Engineer: The target is a bacterial PilT domain protein, and the starting design is a 94-residue minibinder.

Target sequence: MIAVDTNILVRYAVKDDRNQAALATDFLARNRCFVLKTVLIELAWVLSSSAGYNLPRENVHERLLHILGLPDIETEDAAHVAQALTWYAEGMDFADALHLAGSVELAGLATFDRKFVATAEKLDAVPSVLLVR

Starting binder sequence: GISKRAEELLEEIKKLSEKMVKILKKGKEPSQEIINEFKKIGNEIYEEVKKEKDPKIKEEIKKKYYENTLAVHDLTGNAELYQFFFILKILLNQ

Predicted complex (target, then binder):
């Protein structure tokens, strides 16, 4: 099983370089590949950011689901990733969603980020997101 | 070997997948009824994998499921199906 970096997944998802897209597609089809949570965070940012591909949230969500559903793709903490994708689709920042999903067995997640707290409350997400004062 | 029920479900999802691929290749979307039936059969295949005690037979059922459904995954642009494929894979790999 081989870990893949963000650029391999970008080529597969976006297909903006025909040769590298074909190489990435072939590699993912011929190998059991592992996707780290840190790579998923970077991928979501590259796809959504105005400095990257500037894709709307709905399109980023669909691309991530498509990749993660591939038979030979495994991801770190897949159940947490699935929960994070649900919160992401509902408006939570993807990195925040993944951190919160990873905190499920803890009393809460502390942050200075008021928007994260507000989003988590709006979505009734668990565990509690606590504003540090 | 693979149980008679699992064989029937694998054949059903194969035929439904072939029907969906024909629709998708015409640039159309499968109906919600077809999508719901696809998901229902996929869930029933998962239940058969859960019941199976022989790890080798479990893997054979999973392999046939993926072989029979991969073309739908490749051709669909449907977020509901993308979510189904990911969630079912999590369940199958438990």
């Amino acid at each position: 099983m081989i870990a893949v970096d963000t650029n391999i997944l970008v080529r597969y998802a976006v297909k903006d370089d025909r040769n590298q897209a074909a190489l990435a597609t072939d590699f993912l089809a011929r190998n059991r590949c592992f996707v780290l949570k840190t790579v998923l965070i970077e991928l979501a940012w590259v796809l959504s950011s105005s400095a990257g591909y500037n894709l709307p949230r709905e399109n980023v969500h669909e691309r991530l689901l498509h990749i993660l559903g591939l038979p030979d793709i495994e991801t770190e903490d897949a159940a947490h990733v699935a929960q994070a994708l649900t919160w992401y689709a509902e408006g939570m920042d993807f990195a925040d969603a993944l951190h919160l999903a990873g905190s499920v067995e803890l009393a809460g997640l502390a942050t200075f980020d008021r928007k994260f707290v507000a989003t988590a409350e709006k979505l009734d997400a668990v565990p509690s997101v606590l504003l540090v004062r | 070997g693979i149980s008679k029920r699992a064989e029937e479900l694998l054949e059903e999802i194969k035929k439904l997948s072939e029907k969906m691929v024909k629709i998708l290749k015409k640039g159309k979307e499968p109906s919600q009824e077809i999508i719901n039936e696809f998901k229902k059969i996929g869930n029933e295949i998962y239940e058969e994998v859960k019941k199976e005690k022989d790890p080798k037979i479990k893997e054979e059922i999973k392999k046939k499921y993926y072989e029979n459904t991969l073309a739908v995954h490749d051709l669909t642009g449907n977020a509901e199906l993308y979510q189904f494929f990911f969630i079912l894979k999590i369940l199958l790999n438990q």

Where do they meet?

Analyst: On a mostly helical patch of the target, running from Glu62, Leu65 and His66 across to Val81, Ala82 and Leu85, beside a loop carrying Leu70 and Pro71. The binder presents its third and fourth helices. All structures and binding effects here, however plausible, are computed rather than measured.

Engineer: The starting design is our running best for the first trial. True or false: the binder mutations Tyr66→Phe/Lys89→His would favor binding.

Analyst: False; they are predicted to disfavor it strongly. Binder Tyr66 rests against target Pro71, while Lys89 hydrogen-bonds to the target backbone at Leu68, Leu70 and Ile73. The variant has no reliable modelled placement. Histidine probably cannot match lysine's reach, though the two mutations are not separated.

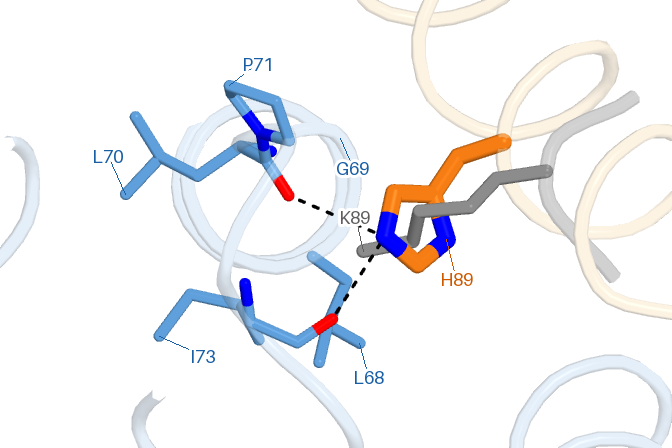
Lys89→His, with the old side chain gray, the new one orange, and target Leu68, Gly69, Leu70, Pro71 and Ile73 blue. Here and below, any dashes link polar atoms that lie close in one sampled model; the text counts only contacts that most of the models share.

Engineer: Is Tyr66→Trp expected to increase affinity?

Analyst: No; a decrease is expected. Tryptophan still meets target Pro71 from the third helix, but binder His73 and Lys89 both lose their packing against target Gly69. The larger ring may prop the binder slightly away from the loop.

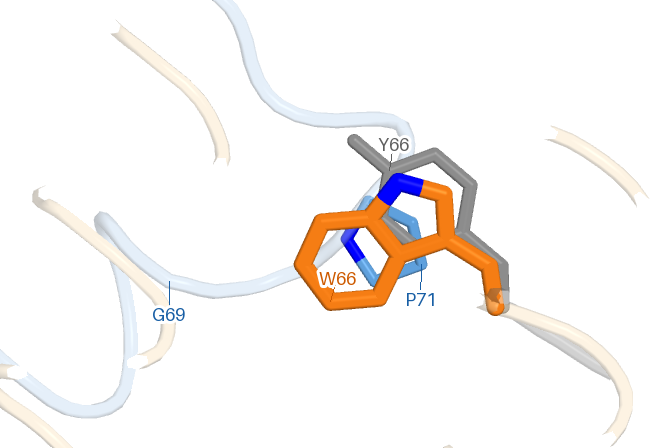
Tyr66→Trp beside target Gly69 and Pro71.

Engineer: Sort Gln83→Trp/Phe86→Ile into one of three bins: stronger binder, weaker binder or no change.

Analyst: Weaker binder, by prediction. On the binder's fourth helix, Gln83 lies against target Leu65, and Phe86 sits among target Leu68, Val81, Ala82 and Leu85. The variant's placement is uncertain. Isoleucine may underfill that hydrophobic pocket, or tryptophan may crowd its edge.

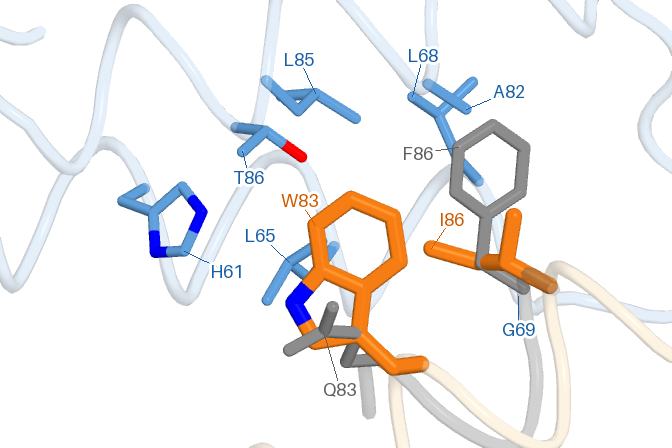
Gln83→Trp/Phe86→Ile with target Leu65, Leu68, Ala82 and Leu85.

Engineer: What is the net effect of Gly77→Asp/Phe86→Met?

Analyst: A large predicted loss in binding. Gly77, in a binder loop, only grazes target Glu62, and no dependable pose emerges for the variant. Aspartate could strain the loop or repel that glutamate, while flexible methionine gives up the flat ring that occupies the pocket.

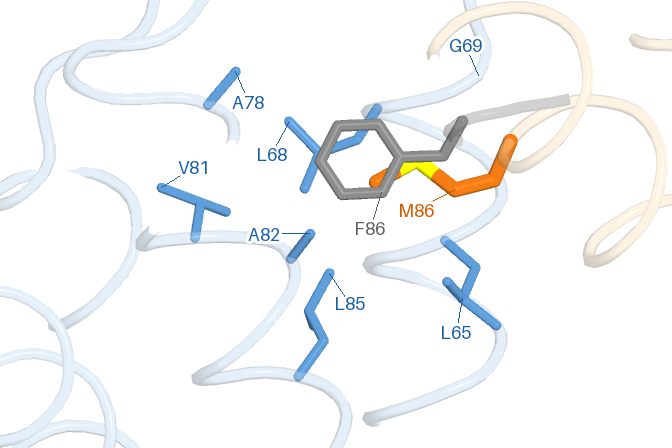
Phe86→Met among target Leu68, Val81, Ala82 and Leu85.

Engineer: True or false: Phe85→Arg/Phe86→Tyr would favor binding.

Analyst: False; predicted binding falls sharply. Binder Phe85 only brushes target Gly69, whereas Phe86 is surrounded by nonpolar target side chains. Burying a hydroxyl there could be costly, but the new contacts cannot be established, and arginine may share the blame.

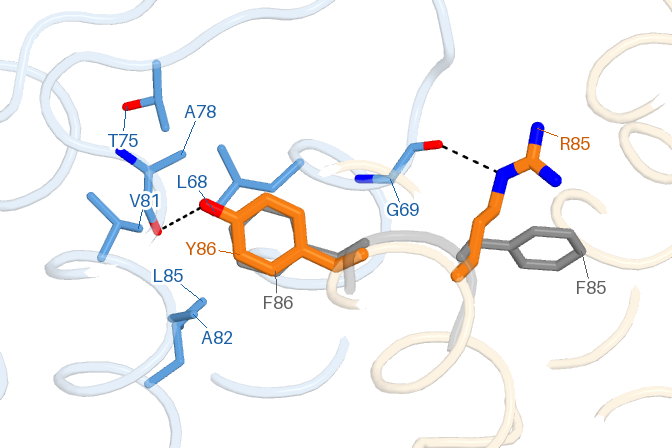
Phe85→Arg/Phe86→Tyr with target Leu68, Gly69, Val81, Ala82 and Leu85.

Engineer: Is Tyr82→Leu/Gln83→Asn expected to increase affinity?

Analyst: Yes, a large increase is expected, and this becomes the running best. On the fourth helix, Leu82 meets target Glu62, Leu65 and His66 just as tyrosine does, and Asn83 keeps the contact with target Leu65. Binder Ala79 loses its packing against target Glu62. These contacts do not explain the gain, though smaller side chains may let the helices seat more comfortably.

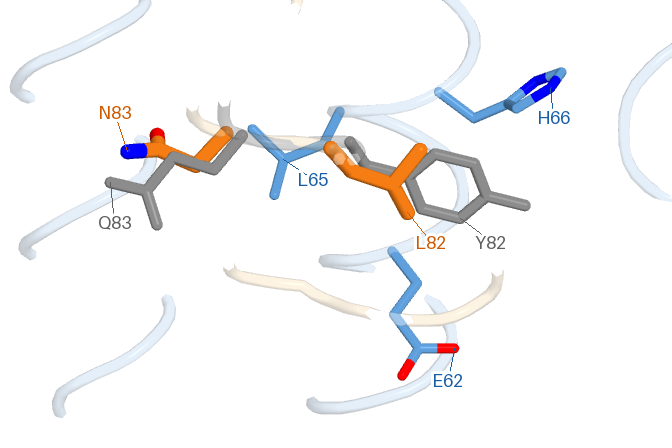
Tyr82→Leu/Gln83→Asn against target Glu62, Leu65 and His66.

Engineer: On that new background, how would you sort Lys89→Ile: stronger, weaker or unchanged?

Analyst: Much weaker, as modelled. Isoleucine touches target Gly69 and Leu70, but the hydrogen bonds to the target backbone at Leu68, Leu70 and Ile73 disappear. Backbone carbonyl oxygens make good partners for lysine's charged tip, and a hydrocarbon side chain has nothing to donate to them, which probably accounts for the loss.

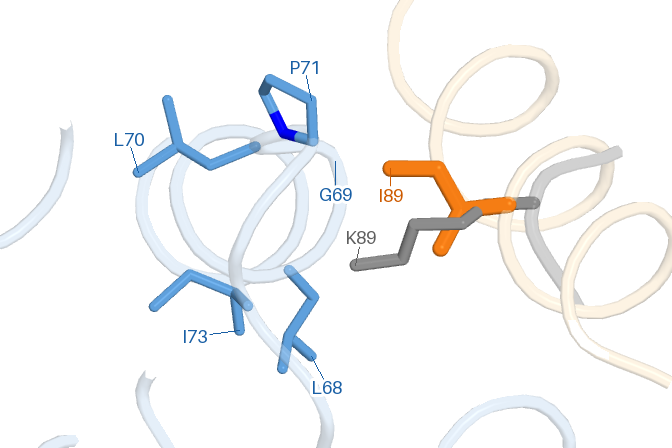
Lys89→Ile beside target Leu68, Gly69, Leu70 and Ile73.

Engineer: What is the net effect of altering the running best with Asp74→Ala/Lys89→Leu?

Analyst: A large loss in computed binding. Asp74, on the binder's third helix, scarcely reaches target His66, so removing the lysine is the likelier cause. The variant cannot be placed with confidence, but leucine, like isoleucine, has no side-chain hydrogen-bond donor.

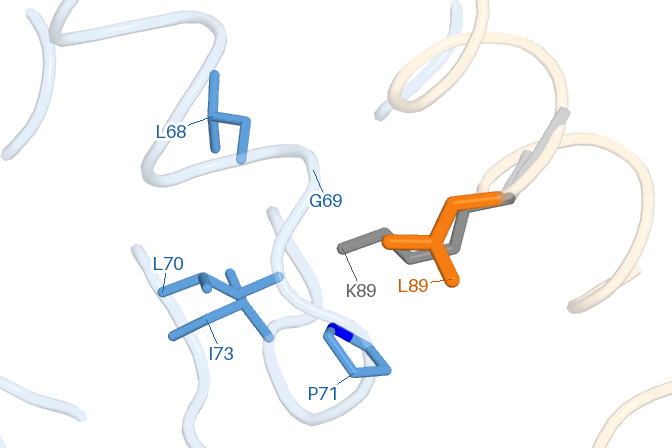
Lys89→Leu beside target Leu68, Leu70, Pro71 and Ile73.

Engineer: True or false: Asp74→Gly/Phe85→Trp would favor binding.

Analyst: False; the pair is predicted to disfavor it. Both positions remain marginal, 74 near target His66 and 85 near target Gly69, and binder Phe86 even gains contact with target Leu65. The contacts leave the loss unexplained. One possibility is that glycine destabilizes the third helix.

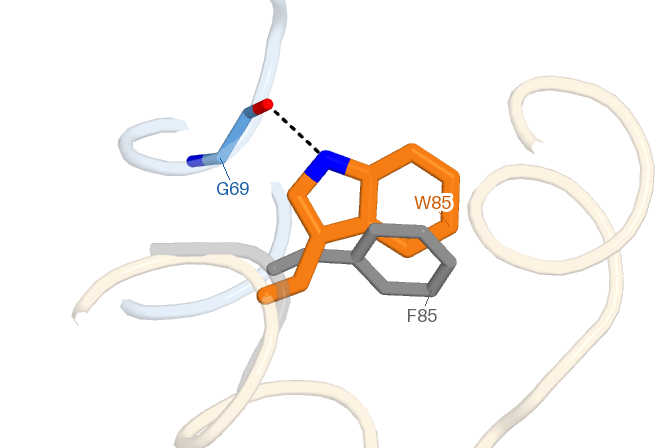
Phe85→Trp near target Gly69.

Engineer: Is His73→Ser/Leu82→Tyr expected to raise affinity?

Analyst: No; a steep decrease is expected. Binder His73 hydrogen-bonds to the backbone of target His66 and lies against that residue, Gly69 and Leu70. Serine is probably too short to cover this stretch, and tyrosine restores bulk at binder position 82. Without a trustworthy pose, either could be responsible.

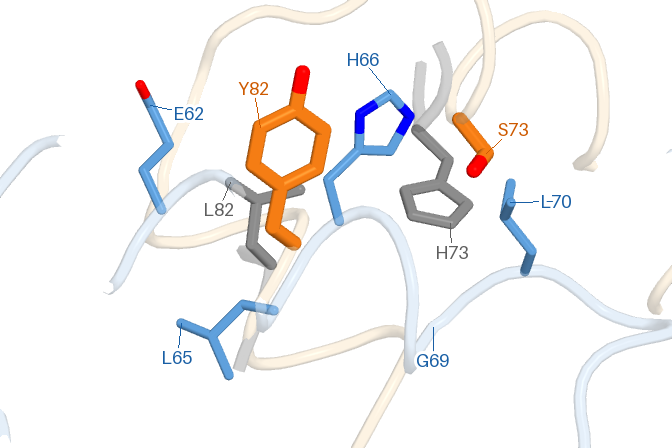
His73→Ser/Leu82→Tyr with target Glu62, Leu65, His66, Gly69 and Leu70.

Engineer: Which bin takes Tyr66→Ala/Ala79→Ser: stronger, weaker or no change?

Analyst: Weaker, in the prediction. Binder Ala66 still touches target Pro71, and Ser79, like the alanine it replaces, only skims target His61 and Leu65. With the partners unchanged, the cause is unclear. Alanine may cover less of the proline, or serine may suit the helix less well.

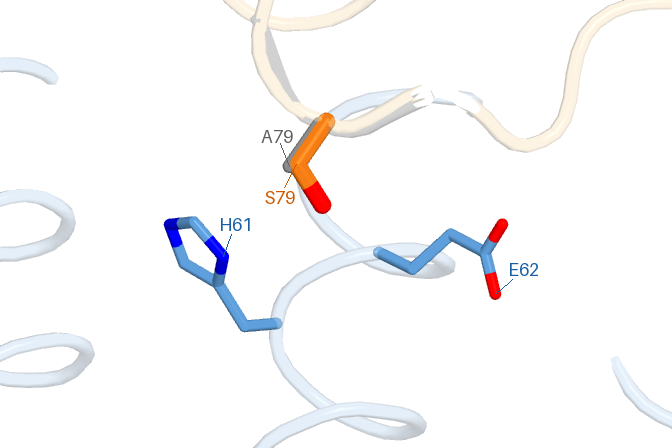
Ala79→Ser near target His61 and Glu62.

Engineer: What is the net effect of Leu82→Lys/Phe86→Glu?

Analyst: A heavy loss in predicted binding. The binder adopts a different pose, in which Lys82 has no consistent target contact and Glu86 touches only target Leu65. The packing that leucine and phenylalanine supply is largely gone, plausibly because charged groups are costly to bury against nonpolar surface.

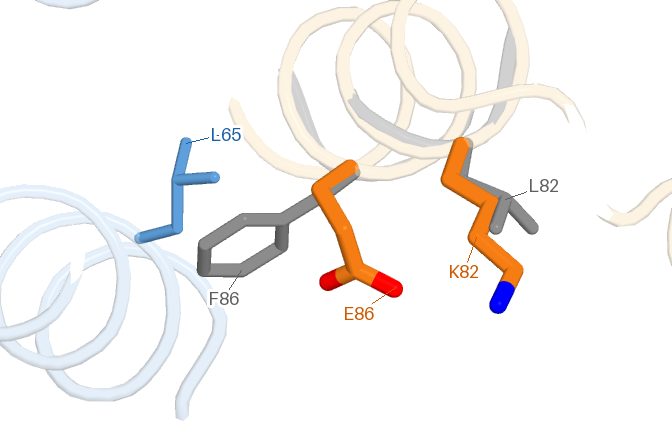
Leu82→Lys/Phe86→Glu near target Leu65, with the old binder laid onto the new pose.

Engineer: True or false: Leu70→Ile/Lys89→Arg in the binder would favor binding.

Analyst: False; modelled binding is far weaker. Binder position 70 keeps its contact with target Pro71. Arginine hydrogen-bonds to the target backbone at Leu70, Pro71 and Ile73, but lacks lysine's bond to Leu68 and its packing against Gly69. This suggests that geometry matters as well as charge, although the isoleucine could also contribute.

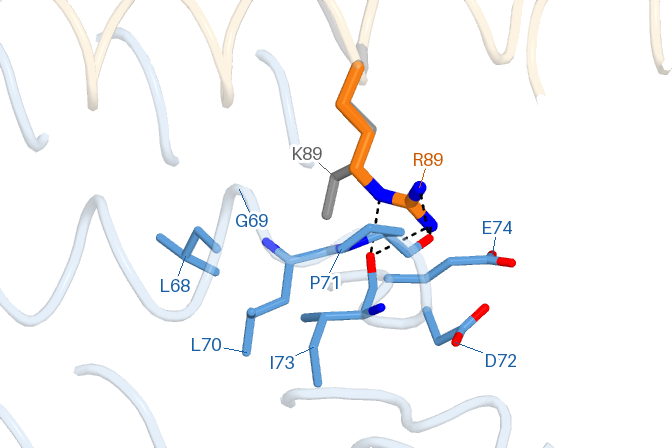
Lys89→Arg beside target Leu68, Gly69, Leu70, Pro71 and Ile73.

Engineer: Is Tyr46→Leu/Ala79→Thr expected to increase affinity?

Analyst: Yes, an increase is expected, and both mutations join the running best. Where alanine hardly reaches, Thr79 settles against target His61, Glu62 and Leu65, and binder Phe86 adds contact with target Gly69. Position 46, on the binder's second helix, has no lasting target contact before or after. Threonine filling a small gap is the natural inference, but the trial does not isolate it.

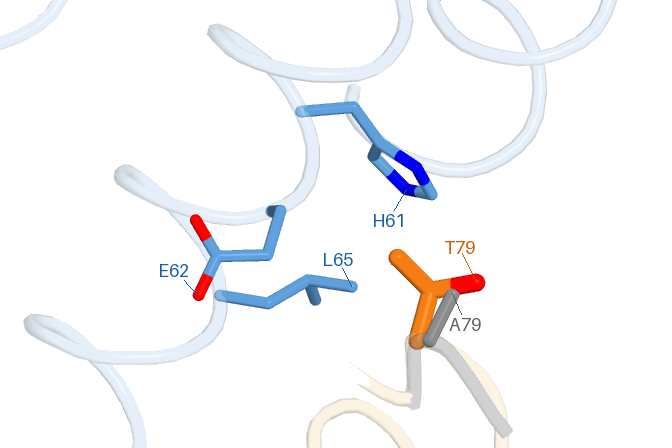
Ala79→Thr with target His61, Glu62 and Leu65.

Engineer: Sort binder Leu70→Ala: stronger, weaker or no change?

Analyst: Stronger, as predicted, so it is carried forward. The leucine leans on target Pro71, whereas alanine makes no consistent contact, and binder Phe86 loses its touch on target Gly69. Those losses do not explain an improvement. Alanine may relieve crowding near the target loop while still supporting the third helix.

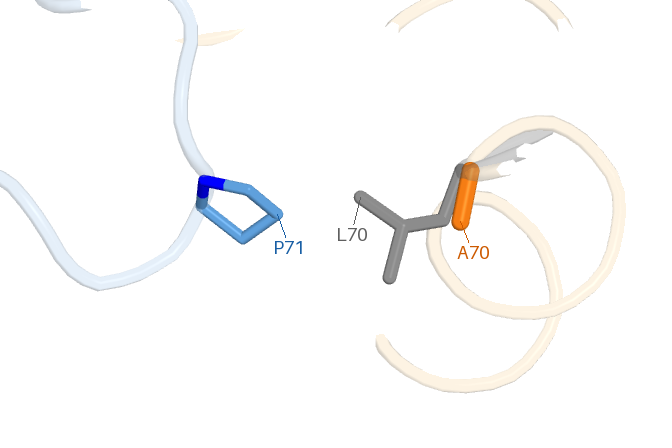
Binder Leu70→Ala near target Pro71.

Engineer: What is the net effect of Asn83→Gln?

Analyst: Essentially no predicted effect, so the running best keeps Asn83. Either amide lies against target Leu65, although with glutamine binder Phe86 loses a contact with target Thr75. Since this undoes half of Tyr82→Leu/Gln83→Asn at little cost, Leu82 probably supplies most of that earlier gain.

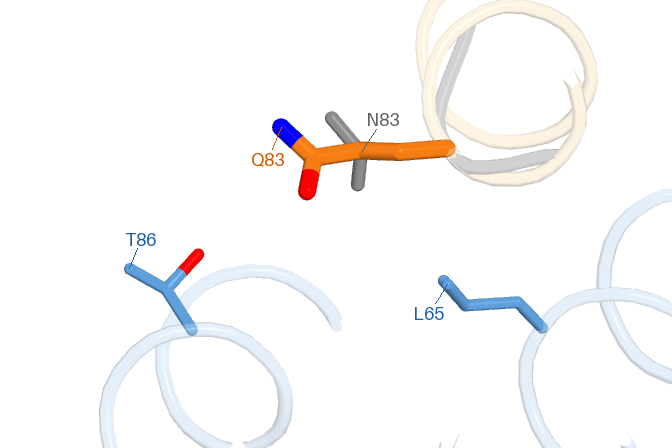
Asn83→Gln with target Leu65 and Thr86.

Engineer: True or false: Asp74→Ile/Leu82→Tyr would favor binding.

Analyst: False; it is predicted to disfavor binding severely. Binder Asp74 only grazes target His66, while Leu82 fits against target Glu62, Leu65 and His66. The variant's pose is unresolved. Both trials restoring Tyr82 fare badly, which fits a preference for leucine, though each carries another mutation.

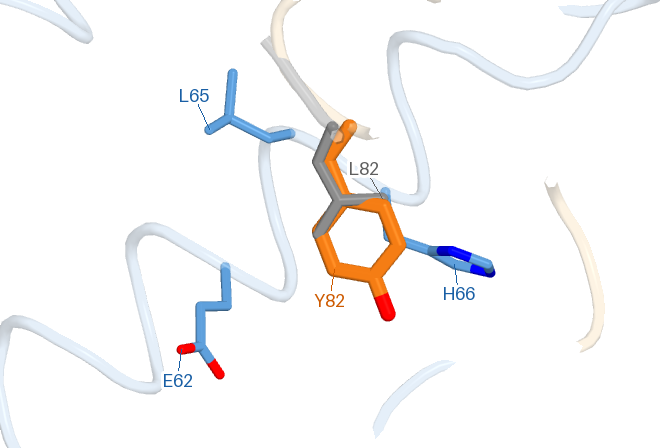
Leu82→Tyr against target Glu62, Leu65 and His66.

Engineer: Is Phe86→Tyr alone expected to increase affinity?

Analyst: No; a large decrease is expected. Tyrosine gains a hydrogen bond to the backbone of target Ala82 and contact with target Gly69, but loses target Thr75 and Val81. Binder Thr79 also comes away from target His61 and Leu65. The hydroxyl appears to shift the ring in its pocket, costing more in packing than the new bond repays.

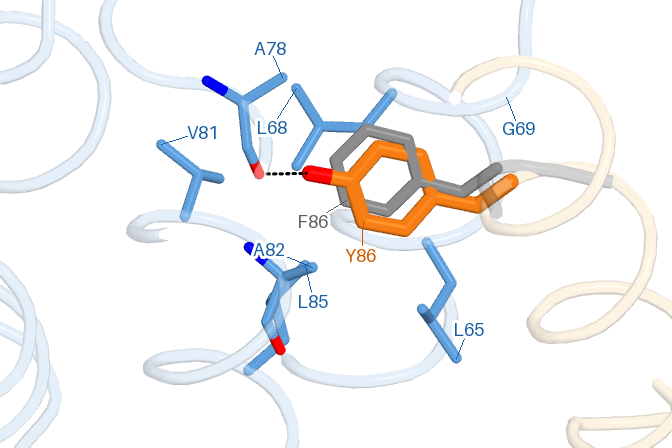
Phe86→Tyr among target Leu68, Gly69, Val81, Ala82 and Leu85.

Engineer: Which design is best overall?

Analyst: The one carrying Tyr46→Leu/Leu70→Ala/Ala79→Thr/Tyr82→Leu/Gln83→Asn. It is predicted to bind far better than the start, and its interface is modelled with confidence.

Final binder sequence: GISKRAEELLEEIKKLSEKMVKILKKGKEPSQEIINEFKKIGNEILEEVKKEKDPKIKEEIKKKYYENTAAVHDLTGNTELLNFFFILKILLNQ

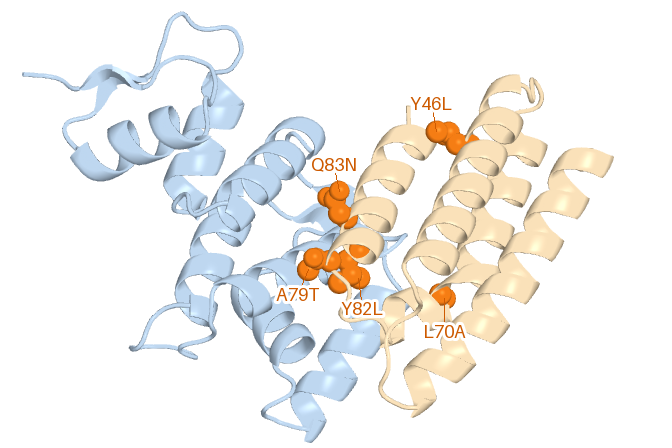
The final complex, with the target pale blue, the binder pale orange and the side chains that differ from the start as orange spheres.

Engineer: What does this target want from a binder?

Analyst: The predictions favor two anchors on the binder's fourth helix, each supported by a single mutation. Phe86 puts a plain aromatic ring among target Leu68, Thr75, Val81, Ala82 and Leu85. Lys89 offers a slender, charged donor to the target backbone at Leu68, Leu70 and Ile73.

Along the same helix, they favor a medium-sized aliphatic residue, Leu82, and probably a small branched one, Thr79, against the target helix around Leu65. Binder position 83 accepts asparagine or glutamine, and Ile90 touches target Ala78 but is untested. On the binder's third helix, the favored arrangement has His73 bonding to the backbone of target His66, Tyr66 against target Pro71, and a small alanine at position 70.

They argue against tyrosine at binder position 86, isoleucine at 89 and tryptophan at 66. Less directly, paired mutations warn against the other replacements tried for Phe86 and Lys89, even arginine for the lysine, and against tyrosine or lysine at 82 and serine at 73. On this surface, predicted binding seems to depend more on how well the anchors sit than on added bulk or an extra hydrogen bond.